User: The target is a double-stranded RNA binding protein from Crocosphaera watsonii: MDNPVGDVMNLIKKYRLKKPDFQFKKNQGKWQCTCVITLEDTQLRETALGQTKKEVKTQTARAILPILKEHLQSS

The starting binder is an antibody Fv: VH: QVELVQSGAEVKKPGESLKISCKGSGYTNNDFWIGWVRQAPGKGLEWMGIIYLENGFTRYSPSFQGQVTISADKSISTAYLQWSSLKASDTAMYYCATFRVRTGRFDYWGQGTLVTVSS VL: DIALTQPASVSGSPGQSITISCTGTSSDVGDLNYVSWYQQHPGKAPKLMIYDVSKRPSGVSNRFSGSKSGNTASLTISGLQAEDEADYYCSSLASNDRGAVFGGGTKLTVL

Computed backbone of the complex, before any changes:
């Protein structure tokens, strides 16, 4: 069982990055989560829709995690 | 050296389903993206979508959203491109390639899979 | 989305230099930071020749160079050889979407 929110937070701690911003709203009867990670030279942003707040937070973290990893590898 | 080997050529009829594969080797983990690129006969390259092999996250080009399914089996380092109902206009060469999501480049390309859809 | 415009064809003689252009939309000025160039011989998969505007992968001849000015990227091939005859595609990172956009391709003929 994966834990993409935990994996994101571990990278945040390891690289001493600013805390991710998880924003929630209800959109046409579904939950929406947008995760924003603000970095020194750019901003990473991913959004997901789903049935529950937990589901959309997990899906949004799953989307942003590999992008964050690639950014940190290229630095 | 990274290597991508695609499944063999396919000859299909309109309405049939199809799943083609792209198997990778020469890298030590699944922490990379695979992109699918279409090239219709005599035409240019079109980006279809990408998948992160480790967790299966996908993103589609707007032109292909809802038209195909991209999936992966990380246990065998393989990505898939799938149609539920082929059209004659799906006749094309289909390439997979390793993709760098931050820069939009394709580093290593498979040999291509020719898909021919005709009645 | 960015549209990338390339000439349909270019030609040159052996030993000459040629340049292939790749122009983005004017509304996207200065946003072509990650341009790549691909060479495709008939019946073959594309091959990465230039990335990040001007960088060469290992194993690519220094006869191939890339540059950018304004909203136009350029691939320059010096000392043209018969084997350079191929189709060439530029690509860029799609605006804000972490995908790719390809130019329409340029056929290079070596006369």
């Amino acid at each position: 069982m994966d834990n993409p929110v935990g994996d994101v937070m571990n990278l945040i701690k390891k690289y001493r990055l600013k805390k991710p911003d998880f924003q929630f709203k209800k959109n046409q009867g579904k939950w929406q989560c947008t995760c924003v990670i603000t970095l020194e030279d750019t901003q990473l942003r991913e959004t997901a829709l789903g049935q529950t707040k937990k589901e959309v937070k997990t899906q949004t973290a799953r989307a942003i995690l590999p992008i964050l990893k690639e950014h940190l590898q290229s630095s | 050296q990274v290597e991508l080997v695609q499944s063999g050529a396919e000859v299909k009829k309109p309405g049939e389903s199809l799943k083609i594969s792209c198997k990778g080797s020469g890298y030590t983990n699944n922490d990379f993206w695979i992109g699918w690129v279409r090239q219709a006969p005599g035409k240019g390259l079109e980006w279809m979508g990408i998948i992160y092999l480790e967790n299966g996250f996908t993103r589609y080009s707007p032109s292909f959203q809802g038209q195909v399914t991209i999936s992966a089996d990380k246990s065998i380092s393989t990505a898939y491109l799938q149609w539920s109902s082929l059209k004659a206009s799906d006749t094309a060469m289909y390439y997979c390639a390793t993709f760098r999501v931050r820069t939009g480049r394709f580093d290593y390309w498979g040999q291509g899979t020719l898909v021919t859809v005709s009645s | 989305d960015i549209a990338l415009t390339q000439p349909a064809s270019v030609s040159g003689s052996p030993g000459q230099s040629i340049t292939i252009s790749c122009t983005g939309t004017s509304s996207d000025v200065g946003d072509l930071n990650y341009v790549s160039w691909y060479q495709q011989h008939p019946g073959k998969a594309p091959k990465l020749m230039i990335y990040d505007v001007s960088k060469r992968p290992s194993g690519v001849s220094n006869r191939f160079s890339g540059s950018k000015s304004g909203n136009t990227a350029s691939l320059t091939i010096s000392g043209l050889q018969a084997e350079d005859e191929a189709d060439y595609y530029c690509s860029s990172l799609a605006s804000n979407d972490r995908g790719a956009v390809f130019g329409g391709g340029t056929k290079l003929t070596v006369l």

Where is the site?

Model: The modelled site combines the target's helical residues Arg62, Ala63, Pro66, Ile67, Lys69, Glu70 and His71 with strand residues Gln43, Leu44 and Glu46. Every structure and binding outcome here is computed, not measured. H: and L: mark the binder's heavy and light chains, unprefixed residues belong to the target, and numbering is sequential along each chain. Each variant is compared with the template, the best design so far.

User: What does H:p.Trp33Tyr do in CDR-H1?

Model: The starting design has no reliable pose, so the tryptophan's partners are unknown. The substitution is predicted to be deleterious. The variant cannot be placed reliably either, leaving the cost of the smaller ring unexplained.

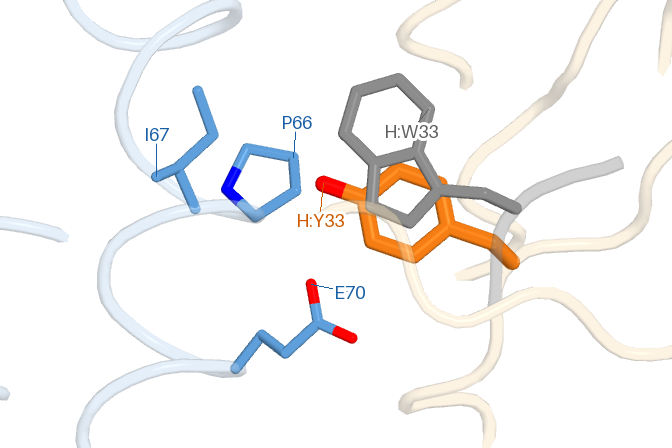
H:p.Trp33Tyr is shown with the old side chain gray, the new one orange, and target residues Pro66, Ile67 and Glu70 blue. Throughout, dashed lines are the polar contacts of just the one model drawn; a bond that most other predictions lack is treated as absent in the text.

User: And H:p.Arg59Asn, in CDR-H2?

Model: The arginine's contacts are likewise undefined. Predicted affinity decreases. The pose stays uncertain, so the loss of length and positive charge is only a possible cause.

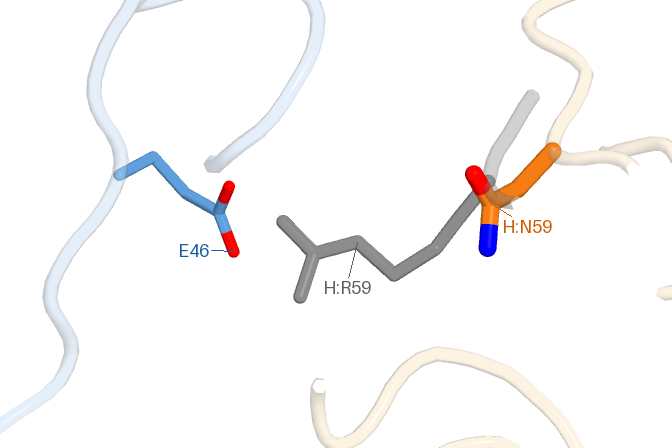
H:p.Arg59Asn is shown with target Glu46.

User: What about H:p.Asp31Leu, in CDR-H1?

Model: No partner can be assigned to the aspartate. This variant scores below the template. A hydrophobic group replaces a charge, but there is no dependable geometry to explain the result.

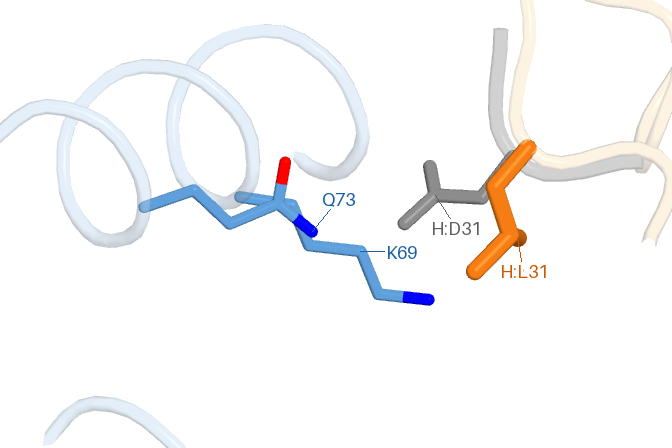
H:p.Asp31Leu appears with target Lys69 and Gln73.

User: How does L:p.Arg98Val fare in CDR-L3?

Model: What this arginine touches is unclear. The substitution is predicted to be neutral, and the template stays. Valine only grazes Glu46 and Ile67, apparently adding little.

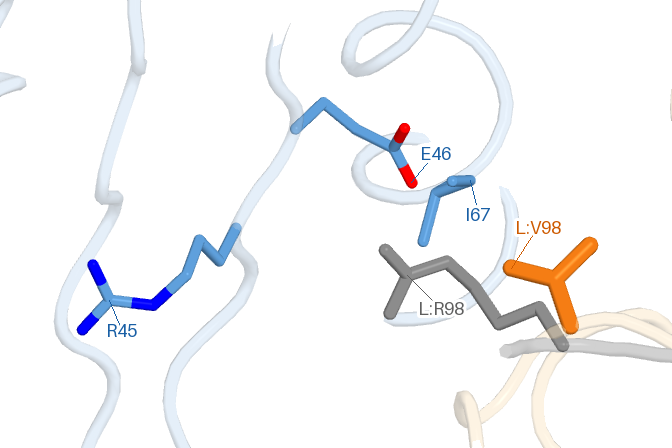
L:p.Arg98Val is drawn with target Arg45, Glu46 and Ile67.

User: What happens with H:p.Tyr52Asp, in CDR-H2?

Model: The tyrosine has no established contacts in the template. The modelled interaction gets weaker. Losing aromatic surface may matter, though the aspartate's placement is too uncertain to tell.

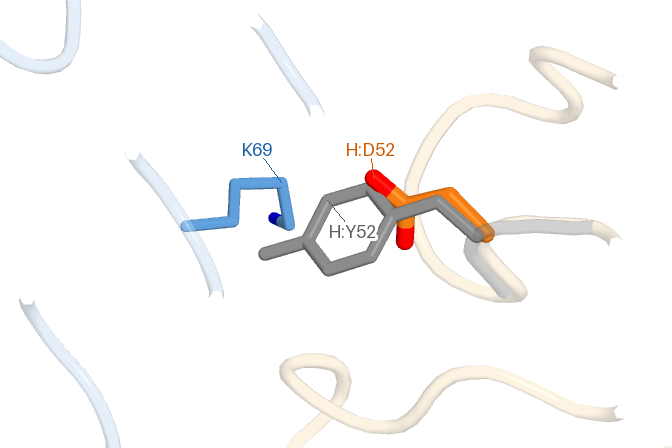
H:p.Tyr52Asp is shown with target Lys69, the old binder laid onto the new pose.

User: And H:p.Asn55Gln, in the same loop?

Model: The asparagine's partners are also unresolved. The variant is expected to be a weaker binder. Glutamine keeps the amide and adds one methylene, but no trustworthy pose shows why that hurts.

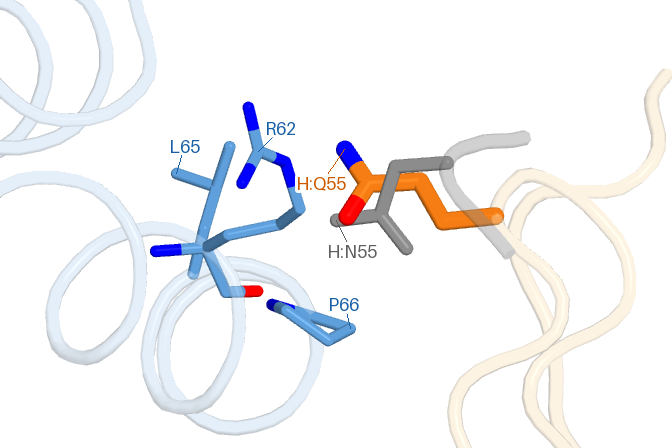
H:p.Asn55Gln appears with target Arg62, Leu65 and Pro66.

User: What does H:p.Arg100Glu do in CDR-H3?

Model: It reverses the charge of a residue whose contacts are unknown. Predicted affinity decreases. The complex remains poorly defined and offers no structural explanation.

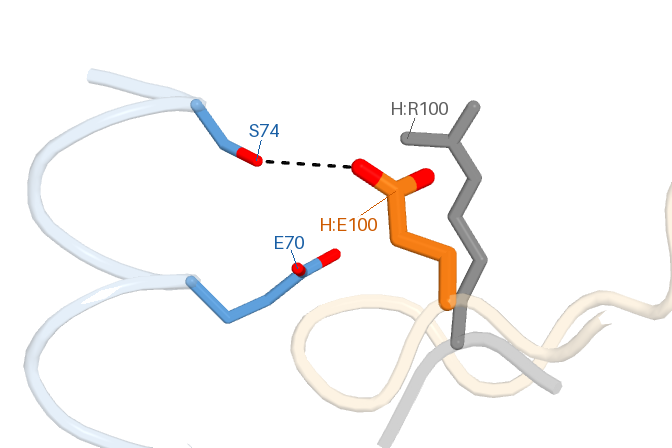
H:p.Arg100Glu is drawn with target Glu70 and Ser74.

User: How about H:p.Asp31Pro?

Model: The template is still the starting design, with this aspartate unplaced. The variant scores about level with it and is not kept. Proline just brushes Gln73. Since proline also removes the charge, charge loss alone seems unlikely to explain the leucine result.

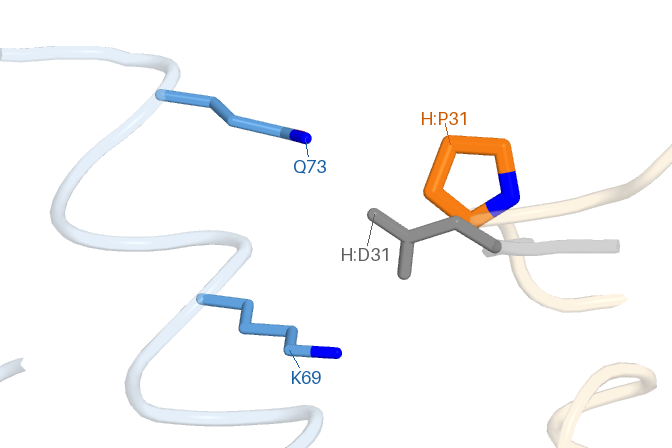
H:p.Asp31Pro is shown with target Lys69 and Gln73.

User: What comes of H:p.Phe57Val, in CDR-H2?

Model: The phenylalanine has no dependable position against the target. The substitution is predicted to be beneficial, and this variant becomes the template. There is now a credible pose, with valine resting against Arg62 and Ala63. A compact, branched side chain plausibly fits this helical surface better than a bulky ring.

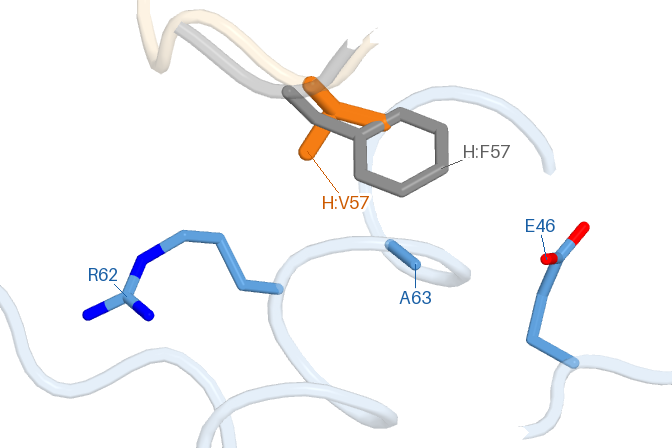
H:p.Phe57Val appears with target Glu46, Arg62 and Ala63.

User: And H:p.Arg102Asn, in CDR-H3?

Model: The arginine lies against Glu70 and His71, and its backbone hydrogen-bonds to Glu70. Predicted affinity increases greatly, so the substitution joins H:Val57 in the template. Asparagine keeps both Glu70 interactions, gives up His71 and adds a hydrogen bond to the backbone of Ile67. Its short amide probably suits a close approach to the helix.

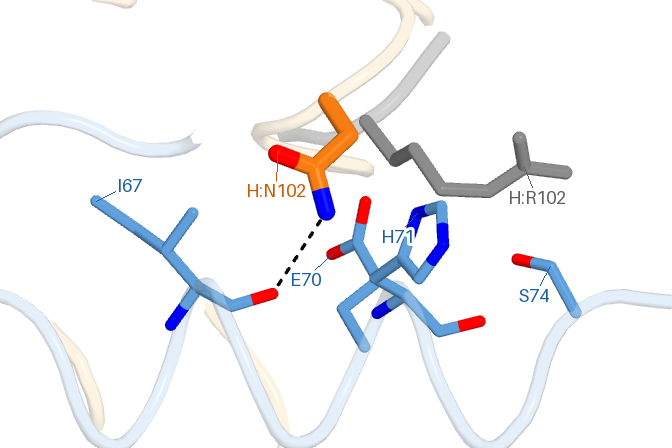
H:p.Arg102Asn is drawn with target Ile67, Glu70, His71 and Ser74.

User: What is the effect of L:p.Arg98Glu?

Model: In this template, the arginine forms a salt bridge with Glu46 and leans on Ile67. The variant scores far below it. Glutamate makes no lasting contact with the target, and repulsion from the similarly charged Glu46 is a likely reason.

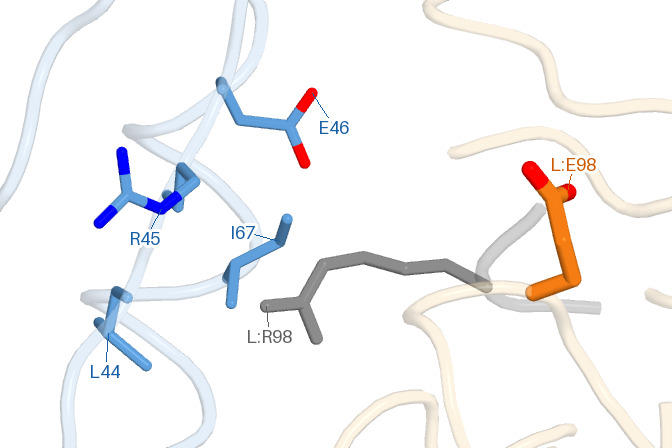
L:p.Arg98Glu is shown with target Leu44, Arg45, Glu46 and Ile67.

User: How does H:p.Asn102Tyr compare?

Model: The asparagine bonds to the Ile67 backbone and engages Glu70. The modelled interaction gets much weaker, and the binder no longer has a reliable pose. The large ring probably cannot occupy the amide's space or reproduce its hydrogen bond.

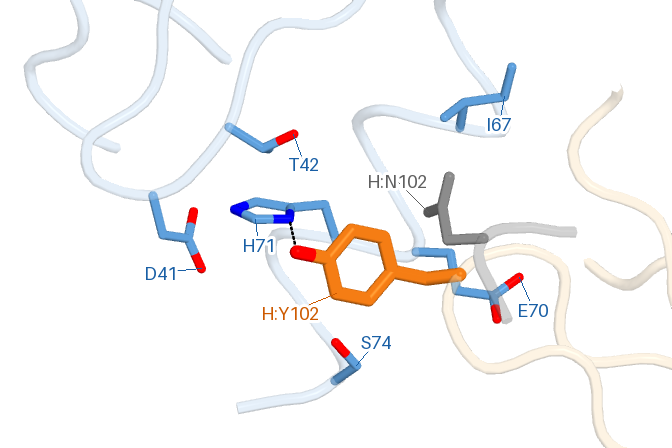
H:p.Asn102Tyr appears with target residues including Ile67, Glu70 and His71.

User: What about H:p.Arg59Lys?

Model: Here the arginine makes a salt bridge with Glu46. The variant scores above the template and replaces it. Lysine makes the same bridge, so the contacts do not explain the gain. Its smaller charged group may simply fit more easily.

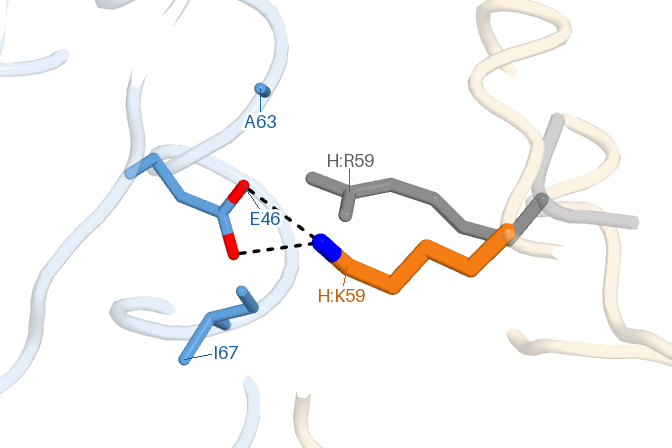
H:p.Arg59Lys is drawn with target Glu46, Ala63 and Ile67.

User: And L:p.Arg98Tyr?

Model: With H:Lys59 present, this arginine touches Ile67 but no longer bridges to Glu46. Predicted affinity is essentially unchanged, so arginine stays. Tyrosine keeps the Ile67 contact and hydrogen-bonds to the Arg45 backbone. Elsewhere, H:Val101 gains packing against Glu70, while H:Asn102 trades its packing there for another hydrogen bond. These shifts seem to balance, a reminder that extra hydrogen bonds need not improve a design.

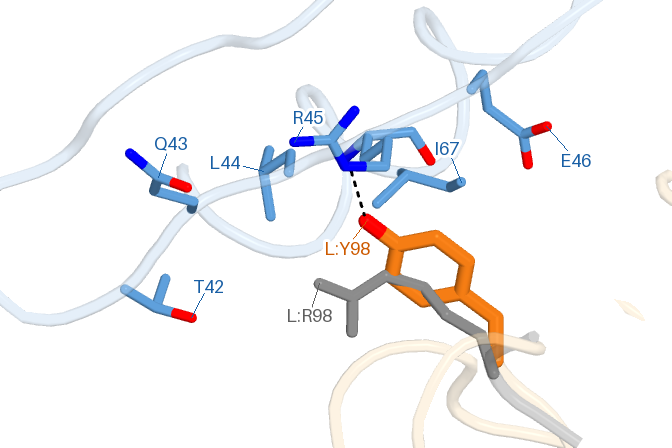
L:p.Arg98Tyr is shown with target residues including Arg45, Glu46 and Ile67.

User: What does the reversion H:p.Asn102Arg do?

Model: The asparagine holds its bond to the Ile67 backbone and its Glu70 contacts. The revertant is expected to be a much weaker binder. Arginine retains the Glu70 interactions, touches His71 and hydrogen-bonds to Ser74, but loses the Ile67 bond. Together with the tyrosine result, this suggests that a close fit at Ile67 outweighs contacts further along the target.

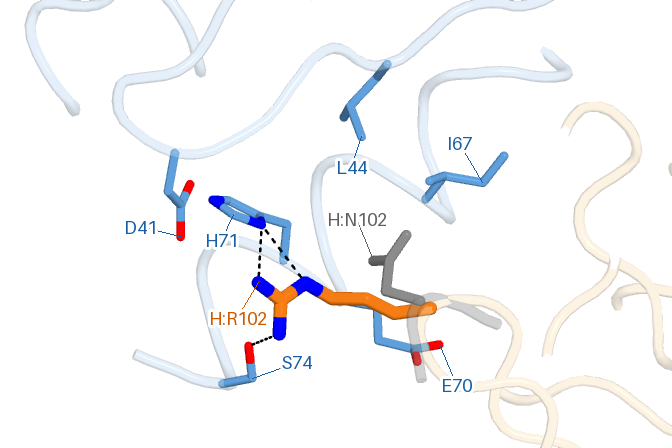
H:p.Asn102Arg appears with target residues including Ile67, Glu70, His71 and Ser74.

User: And its neighbour, H:p.Val101Asp?

Model: The valine sits against Ile67, with its backbone hydrogen-bonded to Glu70. The substitution is predicted to be strongly deleterious, and the pose becomes uncertain. A carboxylate is presumably a poor partner for hydrophobic Ile67 and may also repel Glu70.

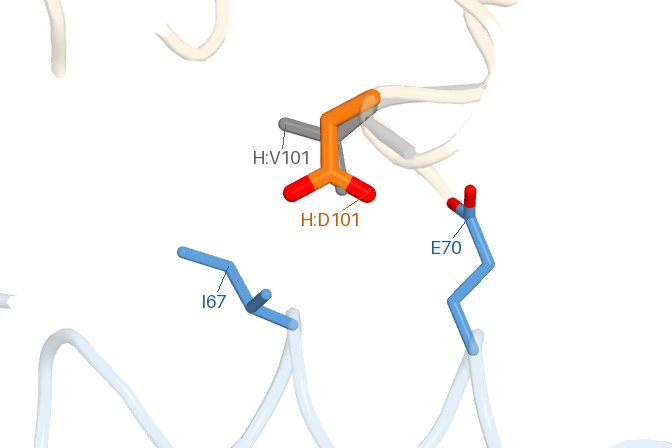
H:p.Val101Asp is drawn with target Ile67 and Glu70, the variant laid onto the earlier design's pose.

User: What happens with H:p.Val57Ala?

Model: This valine nestles against Arg62 and Ala63. Predicted affinity decreases sharply. Alanine keeps no consistent contact, probably because it is too short. With phenylalanine also less favored, the position appears to need an intermediate size.

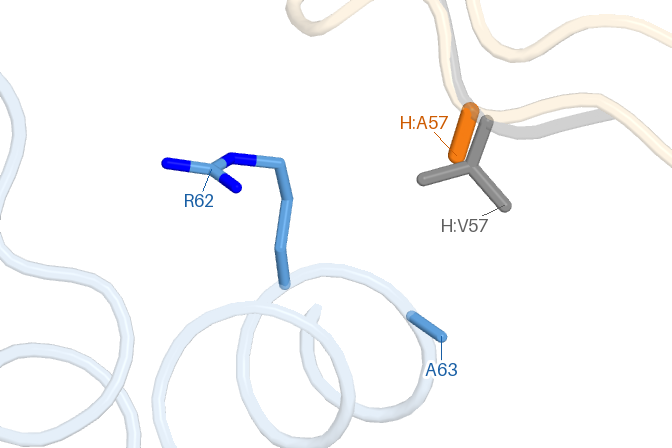
H:p.Val57Ala is shown with target Arg62 and Ala63.

User: Which design comes out best overall?

Model: It is the one carrying H:p.Phe57Val, H:p.Arg59Lys and H:p.Arg102Asn: VH: QVELVQSGAEVKKPGESLKISCKGSGYTNNDFWIGWVRQAPGKGLEWMGIIYLENGVTKYSPSFQGQVTISADKSISTAYLQWSSLKASDTAMYYCATFRVNTGRFDYWGQGTLVTVSS VL: DIALTQPASVSGSPGQSITISCTGTSSDVGDLNYVSWYQQHPGKAPKLMIYDVSKRPSGVSNRFSGSKSGNTASLTISGLQAEDEADYYCSSLASNDRGAVFGGGTKLTVL

It is expected to be a far stronger binder than the starting design, although its modelled interface is only moderately confident.

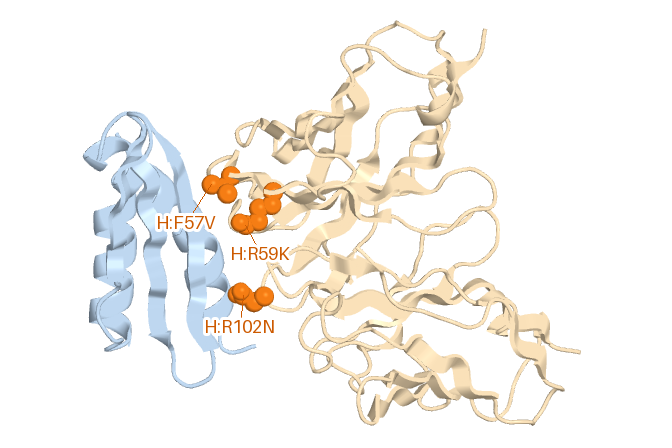
The whole final complex is shown with the target pale blue, the binder pale orange and the side chains that differ from the start as orange spheres.

User: What does this target want from a binder?

Model: The predictions favor compact side chains fitted closely to its helix. At H:57 that means valine against Arg62 and Ala63. In CDR-H3 it means hydrophobic H:Val101 on Ile67 and the short amide of H:Asn102 bonded to the Ile67 backbone, with both binder backbones bonding to Glu70. Beside the helix, Glu46 is best met by a positive charge at H:59, preferably lysine.

They also favor keeping aromatic H:Trp33 and H:Tyr52, which cover Pro66 in the final model, and H:Asn55, which touches Arg62 and bonds to its backbone. That evidence is softer, because their substitutions are compared without reliable poses. H:Asp31 pairs with Lys69, although proline is tolerated there in the starting design. L:Arg98 rests on Ile67, and valine and tyrosine are each neutral in their own templates.

The predictions argue most strongly against acidic residues at H:101 or L:98, long or bulky ones at H:102, and trimming H:57 until it no longer reaches the helix.